Designing a minibinder against RcsB

The target is transcriptional regulatory protein RcsB.

Target sequence: MNTPSAPDNAVSSEPRSPDAVDRPNSRKHLLLSRPPPVIRVAILDDHPVVALGLGAYLDARPGFRVIHQETSARRLLDKLATTPCDIALIDFYLPQEPWDGVNYLRRLRRYHPNLAIITFSAGNRQETQYAAFRAGANGYLAKQWAMLLLPEMIHGVLSKKNPFLSVHEGKIRPVSPRPPHALLTTSEVEVLRHISQGMSVTQIAMRLKRSKKTVSTHKRRAMRKLQLSDDLALALYLREKFAE

Starting binder sequence: MSKTTEERIEETAEENGIDVEKLKSMSLDEREDYLEEKAKEEIKSDPAGAMPYIALWTFVLELKRERAQ

In silico complex, binder last:
């Protein structure tokens, strides 16, 4: 007599198969109880030795198969359209690409809503983690941790128990990344606050008794630090962070 | 959290038995070439052993970028 779970294990003498009951009923249940037998991995890094090395590392381990190893963001996007993966490992720094890392991640998420995405880079910068999170990544891993933590990070992200995982004190932890406005100078925050209130650069310059050039410089530097590529992105950011 | 790129290089090399003094004796361009070649060698025979070289190589690229600024 098979008694599958504690809530339903009351002396049921002949229970039905749990698989028959649980099939197609709960996406949450499926994600928690049945990991794929082999995790299909895509890798994007514009340095061939990194993409090849990560690929060889994962393919040497049971439970993983790397099916895309690309140095071109466009080529990976094309290949994912025809041959899907469970998870993509995406280098955040893509200097040779027409898209920055944020815009590429947003495109991936738009075309592949269920794809798990781990972003990685050489550092553990808070603003990079936040940018990746906002763009739809599910995890962030500094490359130095890959030799120790990459398989665990992949499993953690695929469990879907937490919306974003990162490394804190050498351990994988759920994180709610914070916006990087703490890295803005007082002048930069002051300018952005006035923009959020609907003021033009000219109006801010008059109010703060500064030149238009100075105000524009503070705005541009703030946008660079926040990784906001245009005024629309800035407006959306400010609505979330300075609303009311 | 506030570790410099050079500190990350030395720490990673020491933790993985890679000769820190040899790396320090090289210019950044020499380190880049050396580490890339070691990573390529290790990828074929010991992919887990390649990972420290790839990490160090990536840090050297970051250090070069920092100094070019």
């Amino acid at each position: 007599m098979n008694t599958p779970s504690a809530p339903d294990n009351a002396v049921s003498s002949e229970p039905r198969s749990p698989d028959a009951v649980d099939r197609p009923n709960s996406r949450k249940h499926l994600l928690l109880s049945r990991p794929p037998p082999v995790i299909r991995v895509a890798i994007l890094d514009d340095h061939p030795v990194v993409a090849l090395g990560l690929g060889a590392y994962l393919d040497a381990r049971p439970g993983f198969r790397v099916i895309h190893q690309e140095t071109s963001a466009r080529r990976l996007l094309d290949k994912l359209a025809t041959t899907p993966c469970d998870i993509a490992l995406i280098d955040f720094y893509l200097p040779q690409e027409p898209w920055d890392g944020v815009n590429y991640l947003r495109r991936l998420r738009r075309y592949h809503p269920n794809l798990a995405i781990i972003t990685f880079s050489a550092g553990n910068r808070q603003e990079t983690q936040y940018a990746a999170f906002r763009a739809g990544a599910n995890g962030y891993l500094a490359k130095q941790w890959a030799m120790l933590l990459l398989p665990e990070m992949i499993h953690g992200v695929l469990s879907k128990k937490n919306p974003f995982l990162s490394v804190h004190e050498g351990k994988i932890r759920p994180v709610s990344p914070r916006p990087p406005h703490a890295l803005l100078t007082t002048s930069e925050v002051e300018v952005l606050r006035h923009i959020s209130q609907g003021m033009s650069v000219t109006q801010i310059a008059m109010r703060l008794k500064r030149s238009k050039k100075t105000v524009s410089t503070h705005k541009r530097r703030a946008m660079r630090k926040l990784q906001l590529s245009d005024d629309l992105a800035l407006a959306l950011y400010l609505r979330e962070k300075f609303a009311e | 959290m506030s570790k410099t790129t050079e500190e990350r290089i030395e720490e990673t090399a020491e933790e993985n038995g890679i000769d820190v003094e040899k790396l320090k004796s090289m210019s950044l361009d020499e380190r880049e070439d050396y580490l890339e070649e070691k990573a390529k060698e290790e990828i074929k025979s010991d992919p887990a052993g390649a990972m420290p070289y790839i990490a160090l190589w990536t840090f050297v690229l970051e250090l070069k970028r920092e100094r070019a600024q």

All structures and outcomes here come from computer modelling, and none has been measured.

What happens when the starting design receives P47W and F59N, both in helix 4?

Prediction: The variant underperforms severely in silico. Binder P47 originally rests against target A56 and Y57, and binder F59 against target Q144. The mutant cannot be placed reliably on the target, so its contacts offer no explanation and neither mutation can be singled out. The starting design remains the working design.

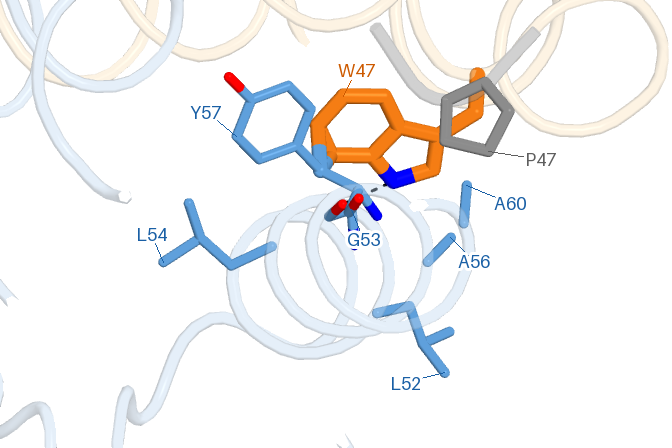
P47W near target A56 and Y57, with the old side chain gray, the new one orange and target residues blue. Here and below, any dashes link polar atoms that lie close in one sampled model; some don't hold up in repeat predictions, and the text doesn't count them.

How does the binder fare with K40L in helix 3 and W57E in helix 4?

Prediction: Affinity is expected to fall. Binder L40 packs against target V49, which the lysine only grazed. Binder E57 hydrogen-bonds to target H47 but gives up the tryptophan's packing against target H47, V49 and V50. Placing a charge beside two valines may cost more than the new contacts return. Neither mutation is kept.

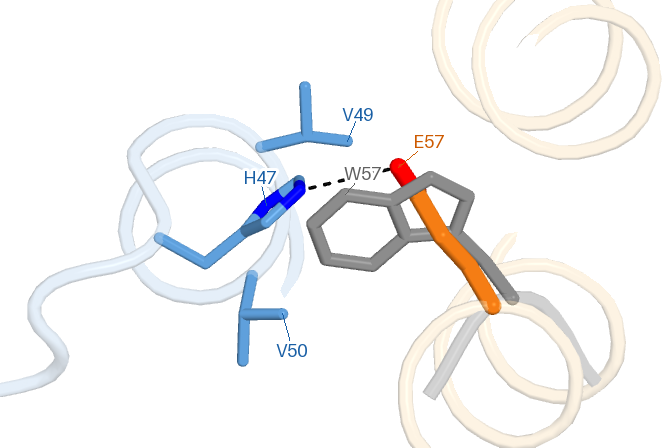
W57E beside target H47, V49 and V50.

What follows from pairing R8M in helix 1 with E36Q in helix 3?

Prediction: Modelled binding is reduced. Binder M8 sits against target Q144 more fully than the arginine did, while binder Q36 loses most of the glutamate's contact with target V49. That loss is a possible cause, though the two effects cannot be separated. The pair is dropped.

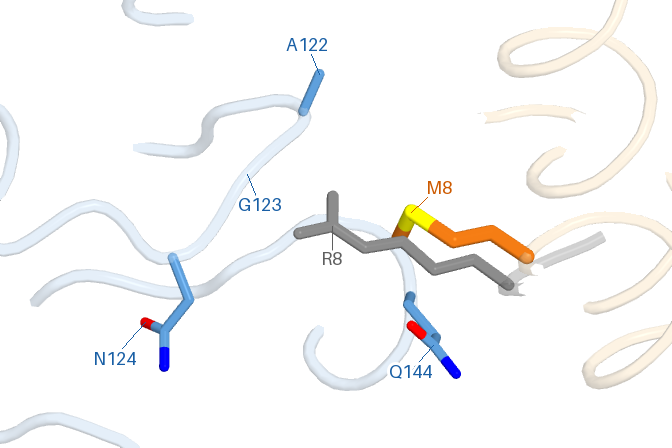
R8M near target A122, G123, N124 and Q144.

What does A39L do in helix 3?

Prediction: This variant underperforms in silico. Binder A39 scarcely reaches target V49, whereas leucine packs against it, and binder I54 gains contact with target L54. These added contacts do not explain the decline, though the larger side chain may disturb how the helix sits. Alanine stays.

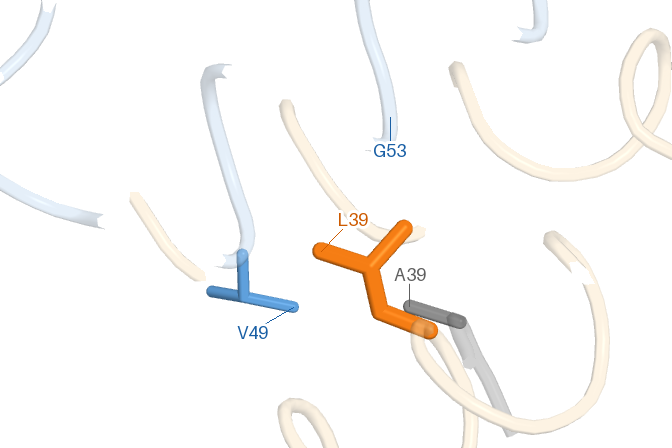
A39L with target V49 and G53.

What is the effect of K40Y in helix 3 together with F59L in helix 4?

Prediction: The pair is expected to enhance affinity. Where the lysine only brushed target V49, binder Y40 packs against it and hydrogen-bonds to its backbone. Binder L59 keeps little of the phenylalanine's contact with target Q144. Tyrosine, with a ring for packing and a hydroxyl for bonding, offers a plausible explanation, but neither mutation is tested alone. Both enter the working design.

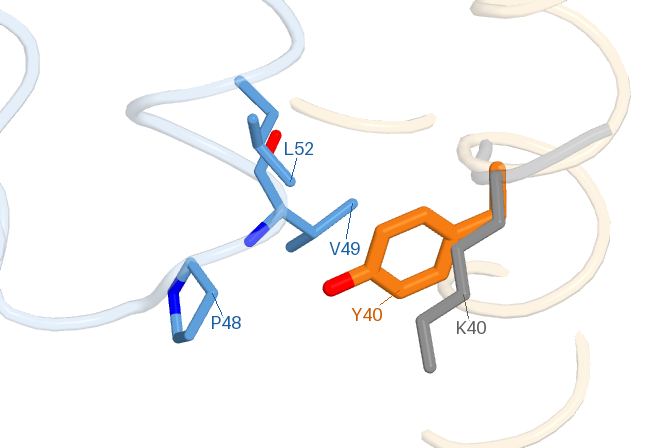
K40Y beside target P48, V49 and L52.

How does this new working design respond to A39M in helix 3?

Prediction: Computed binding is sharply reduced. Methionine turns the alanine's marginal contact with target V49 into packing, but binder Y40 loses its hydrogen bond to that residue's backbone. Extra bulk at binder position 39 appears to interfere with its neighbor's fit, and the mutation is discarded.

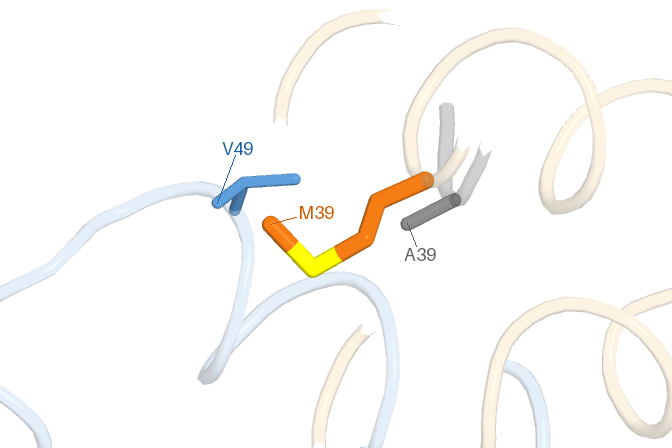
A39M next to target V49.

What about E36Y, one turn earlier in the same helix?

Prediction: The mutation is expected to reduce affinity. Tyrosine lies against target V49 as the glutamate did, yet the hydrogen bond from binder Y40 to the target backbone disappears. Two rings may be hard to accommodate around the same valine. The working design keeps E36.

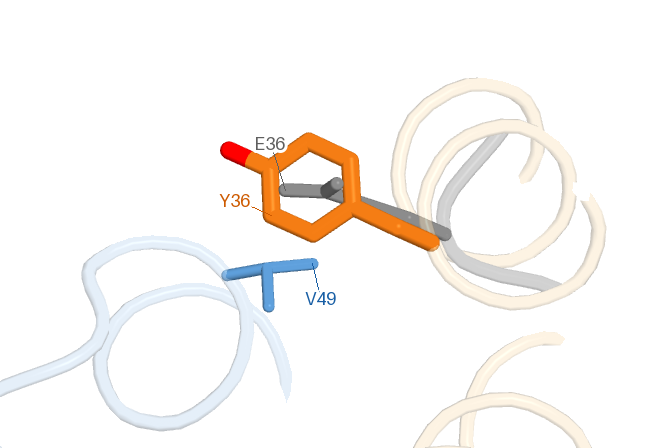
E36Y next to target V49.

How do I43V in helix 3 and R65L in helix 4 perform together?

Prediction: They underperform by a wide margin in silico. Binder I43 packs against target L52 and G53, while valine, one carbon smaller, only skims G53. Binder L65 also fails to maintain the arginine's contact with target Y93. Glycine has no side chain, so reaching the surface there may take isoleucine's length, but either loss could contribute. Both mutations are set aside.

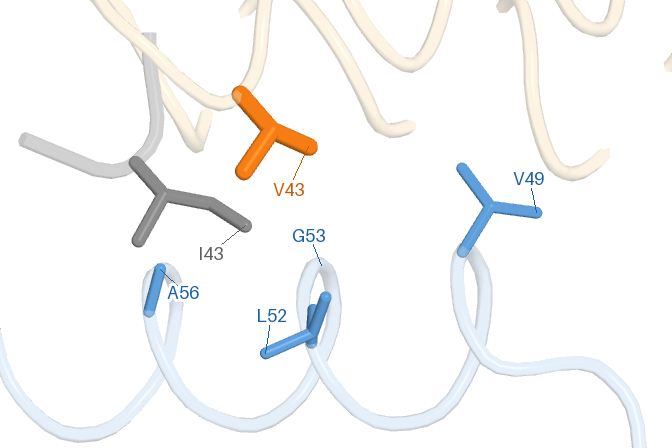
I43V among target V49, L52, G53 and A56.

Does L61V in helix 4 alter the result?

Prediction: Modelled binding is essentially unchanged. The shorter valine loses the leucine's contact with target H47, while binder T58 picks up packing against target A122. The changes may offset each other, or both may be minor. The working design retains L61.

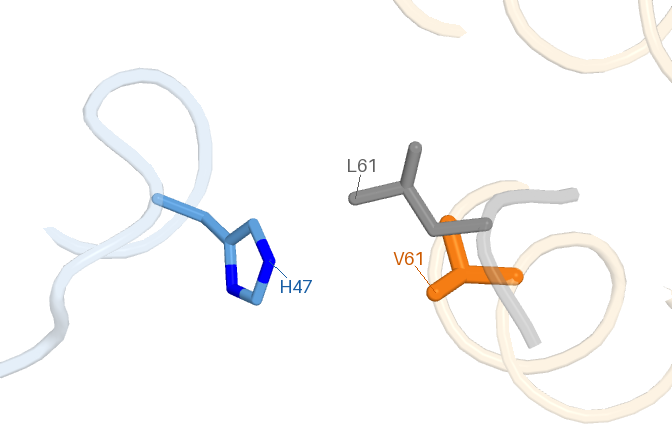
L61V near target H47.

What results from R8S in helix 1 combined with A39Y in helix 3?

Prediction: A large drop in affinity is expected. Beforehand, binder R8 lightly touches target A122 and Q144, and binder A39 just reaches target V49. The variant yields no dependable bound structure. Crowding by tyrosine would fit the earlier results at position 39, although a role for R8S cannot be excluded. Neither is carried forward.

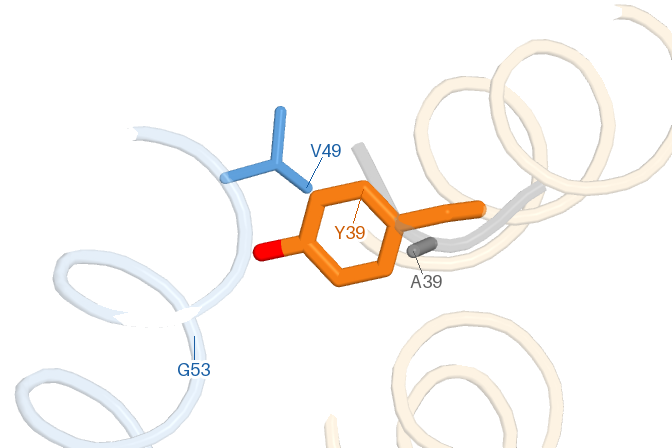
A39Y with target V49 and G53.

How do the adjacent helix 3 mutations A39I and Y40L compare with the working design?

Prediction: The variant underperforms in silico. Binder I39 makes fuller contact with target V49 than alanine did, and binder I43 gains contact with target A56. Binder L40 still packs against target V49, but its side chain cannot make the tyrosine's hydrogen bond. The missing bond, the bulk at position 39, or both may outweigh the extra packing. The binder keeps A39 and Y40.

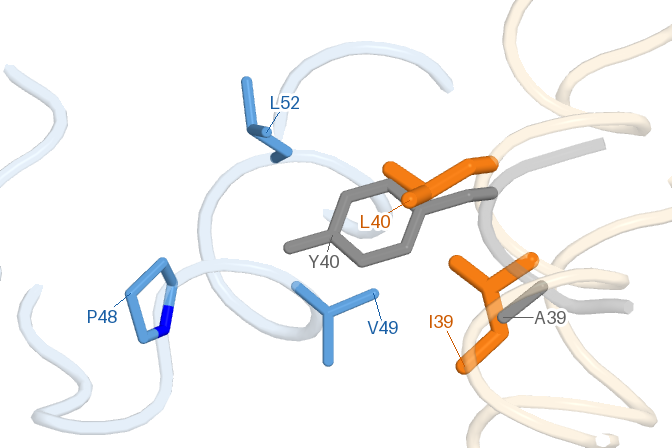
Y40L and A39I beside target P48, V49 and L52.

What happens with M51R in helix 4?

Prediction: Computed binding is greatly reduced. Binder M51 nestles against target L54, Y57 and M147, a largely hydrophobic patch. With arginine, the binder's placement is too uncertain to assign contacts. A likely reason is the cost of burying a charge among those side chains. Methionine is retained.

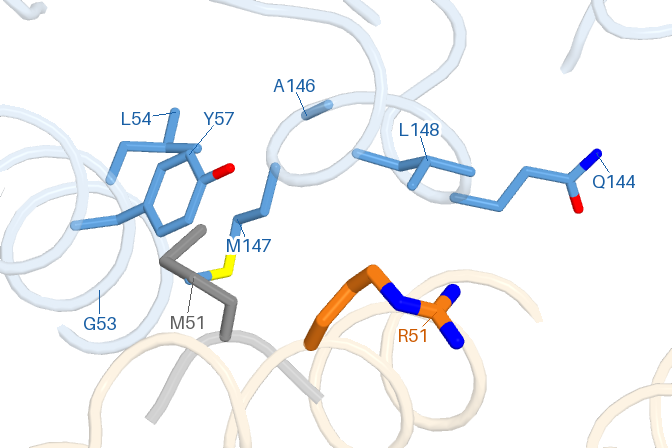
M51R among target L54, Y57, M147 and their neighbors.

How does R65P, near the end of helix 4, affect the design?

Prediction: It performs about as well as the working design in silico. Proline loses the arginine's packing against target Y93, and binder T58 gains contact with target A122. Proline usually disrupts helices but may be tolerated this close to the chain's end. The result hints that I43V drove the earlier decline with R65L, without proving it. Binder R65 stays.

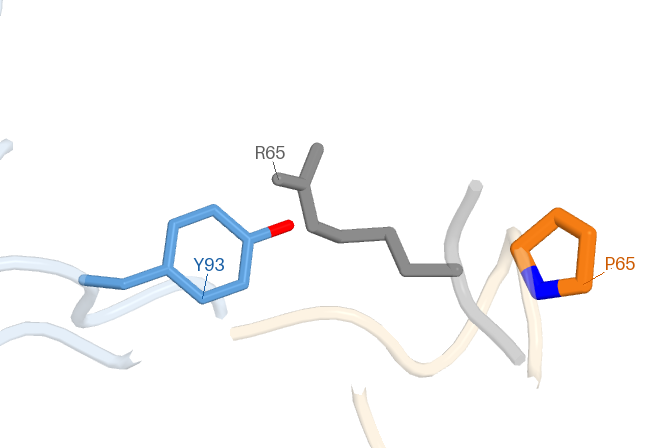
R65P near target Y93.

What does the binder mutation W57Y do in helix 4?

Prediction: Modelled binding is improved. Tyrosine preserves the tryptophan's packing against target H47, V49 and V50, and binder Y40 now also reaches target L52. The smaller ring may let the helices settle more snugly while still covering the nonpolar surface that glutamate did not. W57Y joins the working design.

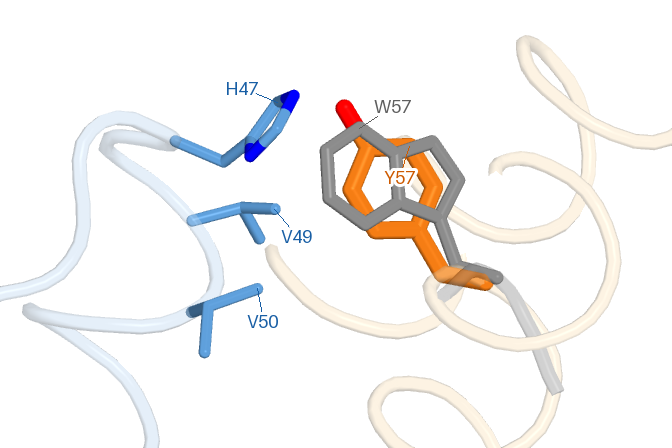
Binder W57Y beside target H47, V49 and V50.

What is the effect of R8I in helix 1?

Prediction: Little change in affinity is expected. In the working design, binder R8 now hydrogen-bonds to target Q144, and isoleucine replaces that bond with packing against the same residue. Either kind of contact seems acceptable here. The mutation is not adopted.

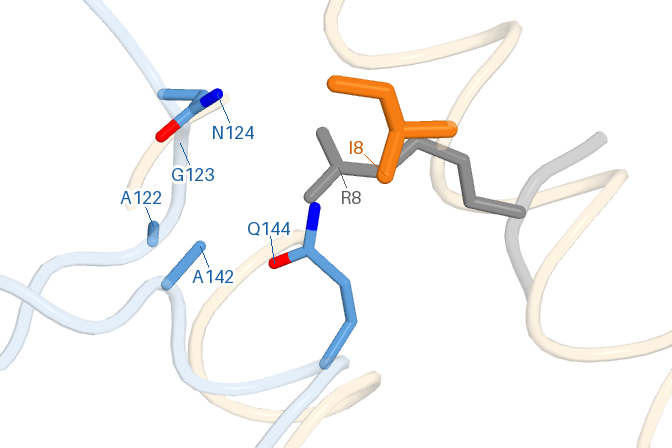
R8I near target A122, N124 and Q144.

The best design overall carries K40Y, W57Y and F59L. It far outperforms the starting design in silico, and its interface is predicted with confidence.

Final binder sequence: MSKTTEERIEETAEENGIDVEKLKSMSLDEREDYLEEKAYEEIKSDPAGAMPYIALYTLVLELKRERAQ

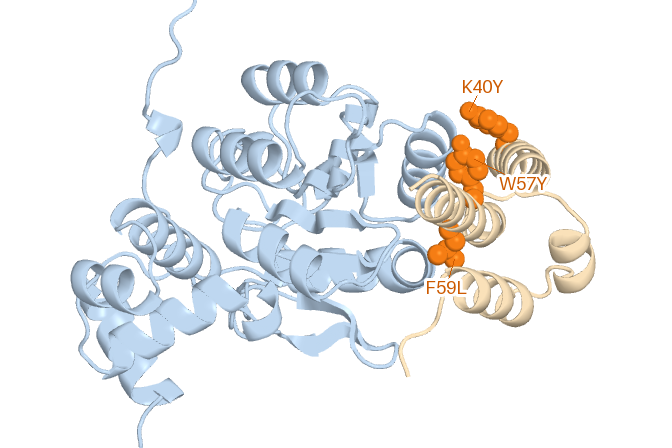
The whole final complex, with the target pale blue, the binder pale orange and the side chains changed by K40Y, W57Y and F59L as orange spheres.

The predictions favor a largely nonpolar interface built on binder helices 3 and 4. Around target H47, V49, V50 and L52, they prefer tyrosines at binder positions 40 and 57, the former also hydrogen-bonding to the backbone of target V49. They support keeping binder I43 against target L52 and G53, the hydrophobic binder M51 against target Y57 and M147, and binder E36 and the small A39 beside target V49. Binder positions 8, 61 and 65 look more forgiving, since each accepts a single substitution with little change.

The predictions argue against added bulk at binder position 39, tyrosine at 36, and charge at 51. Less certainly, because these mutations come in pairs, they also disfavor charge at 57, a shorter side chain at 43, and P47W with F59N. Extra packing alone does not ensure better predicted binding, especially when it costs the hydrogen bond from binder Y40.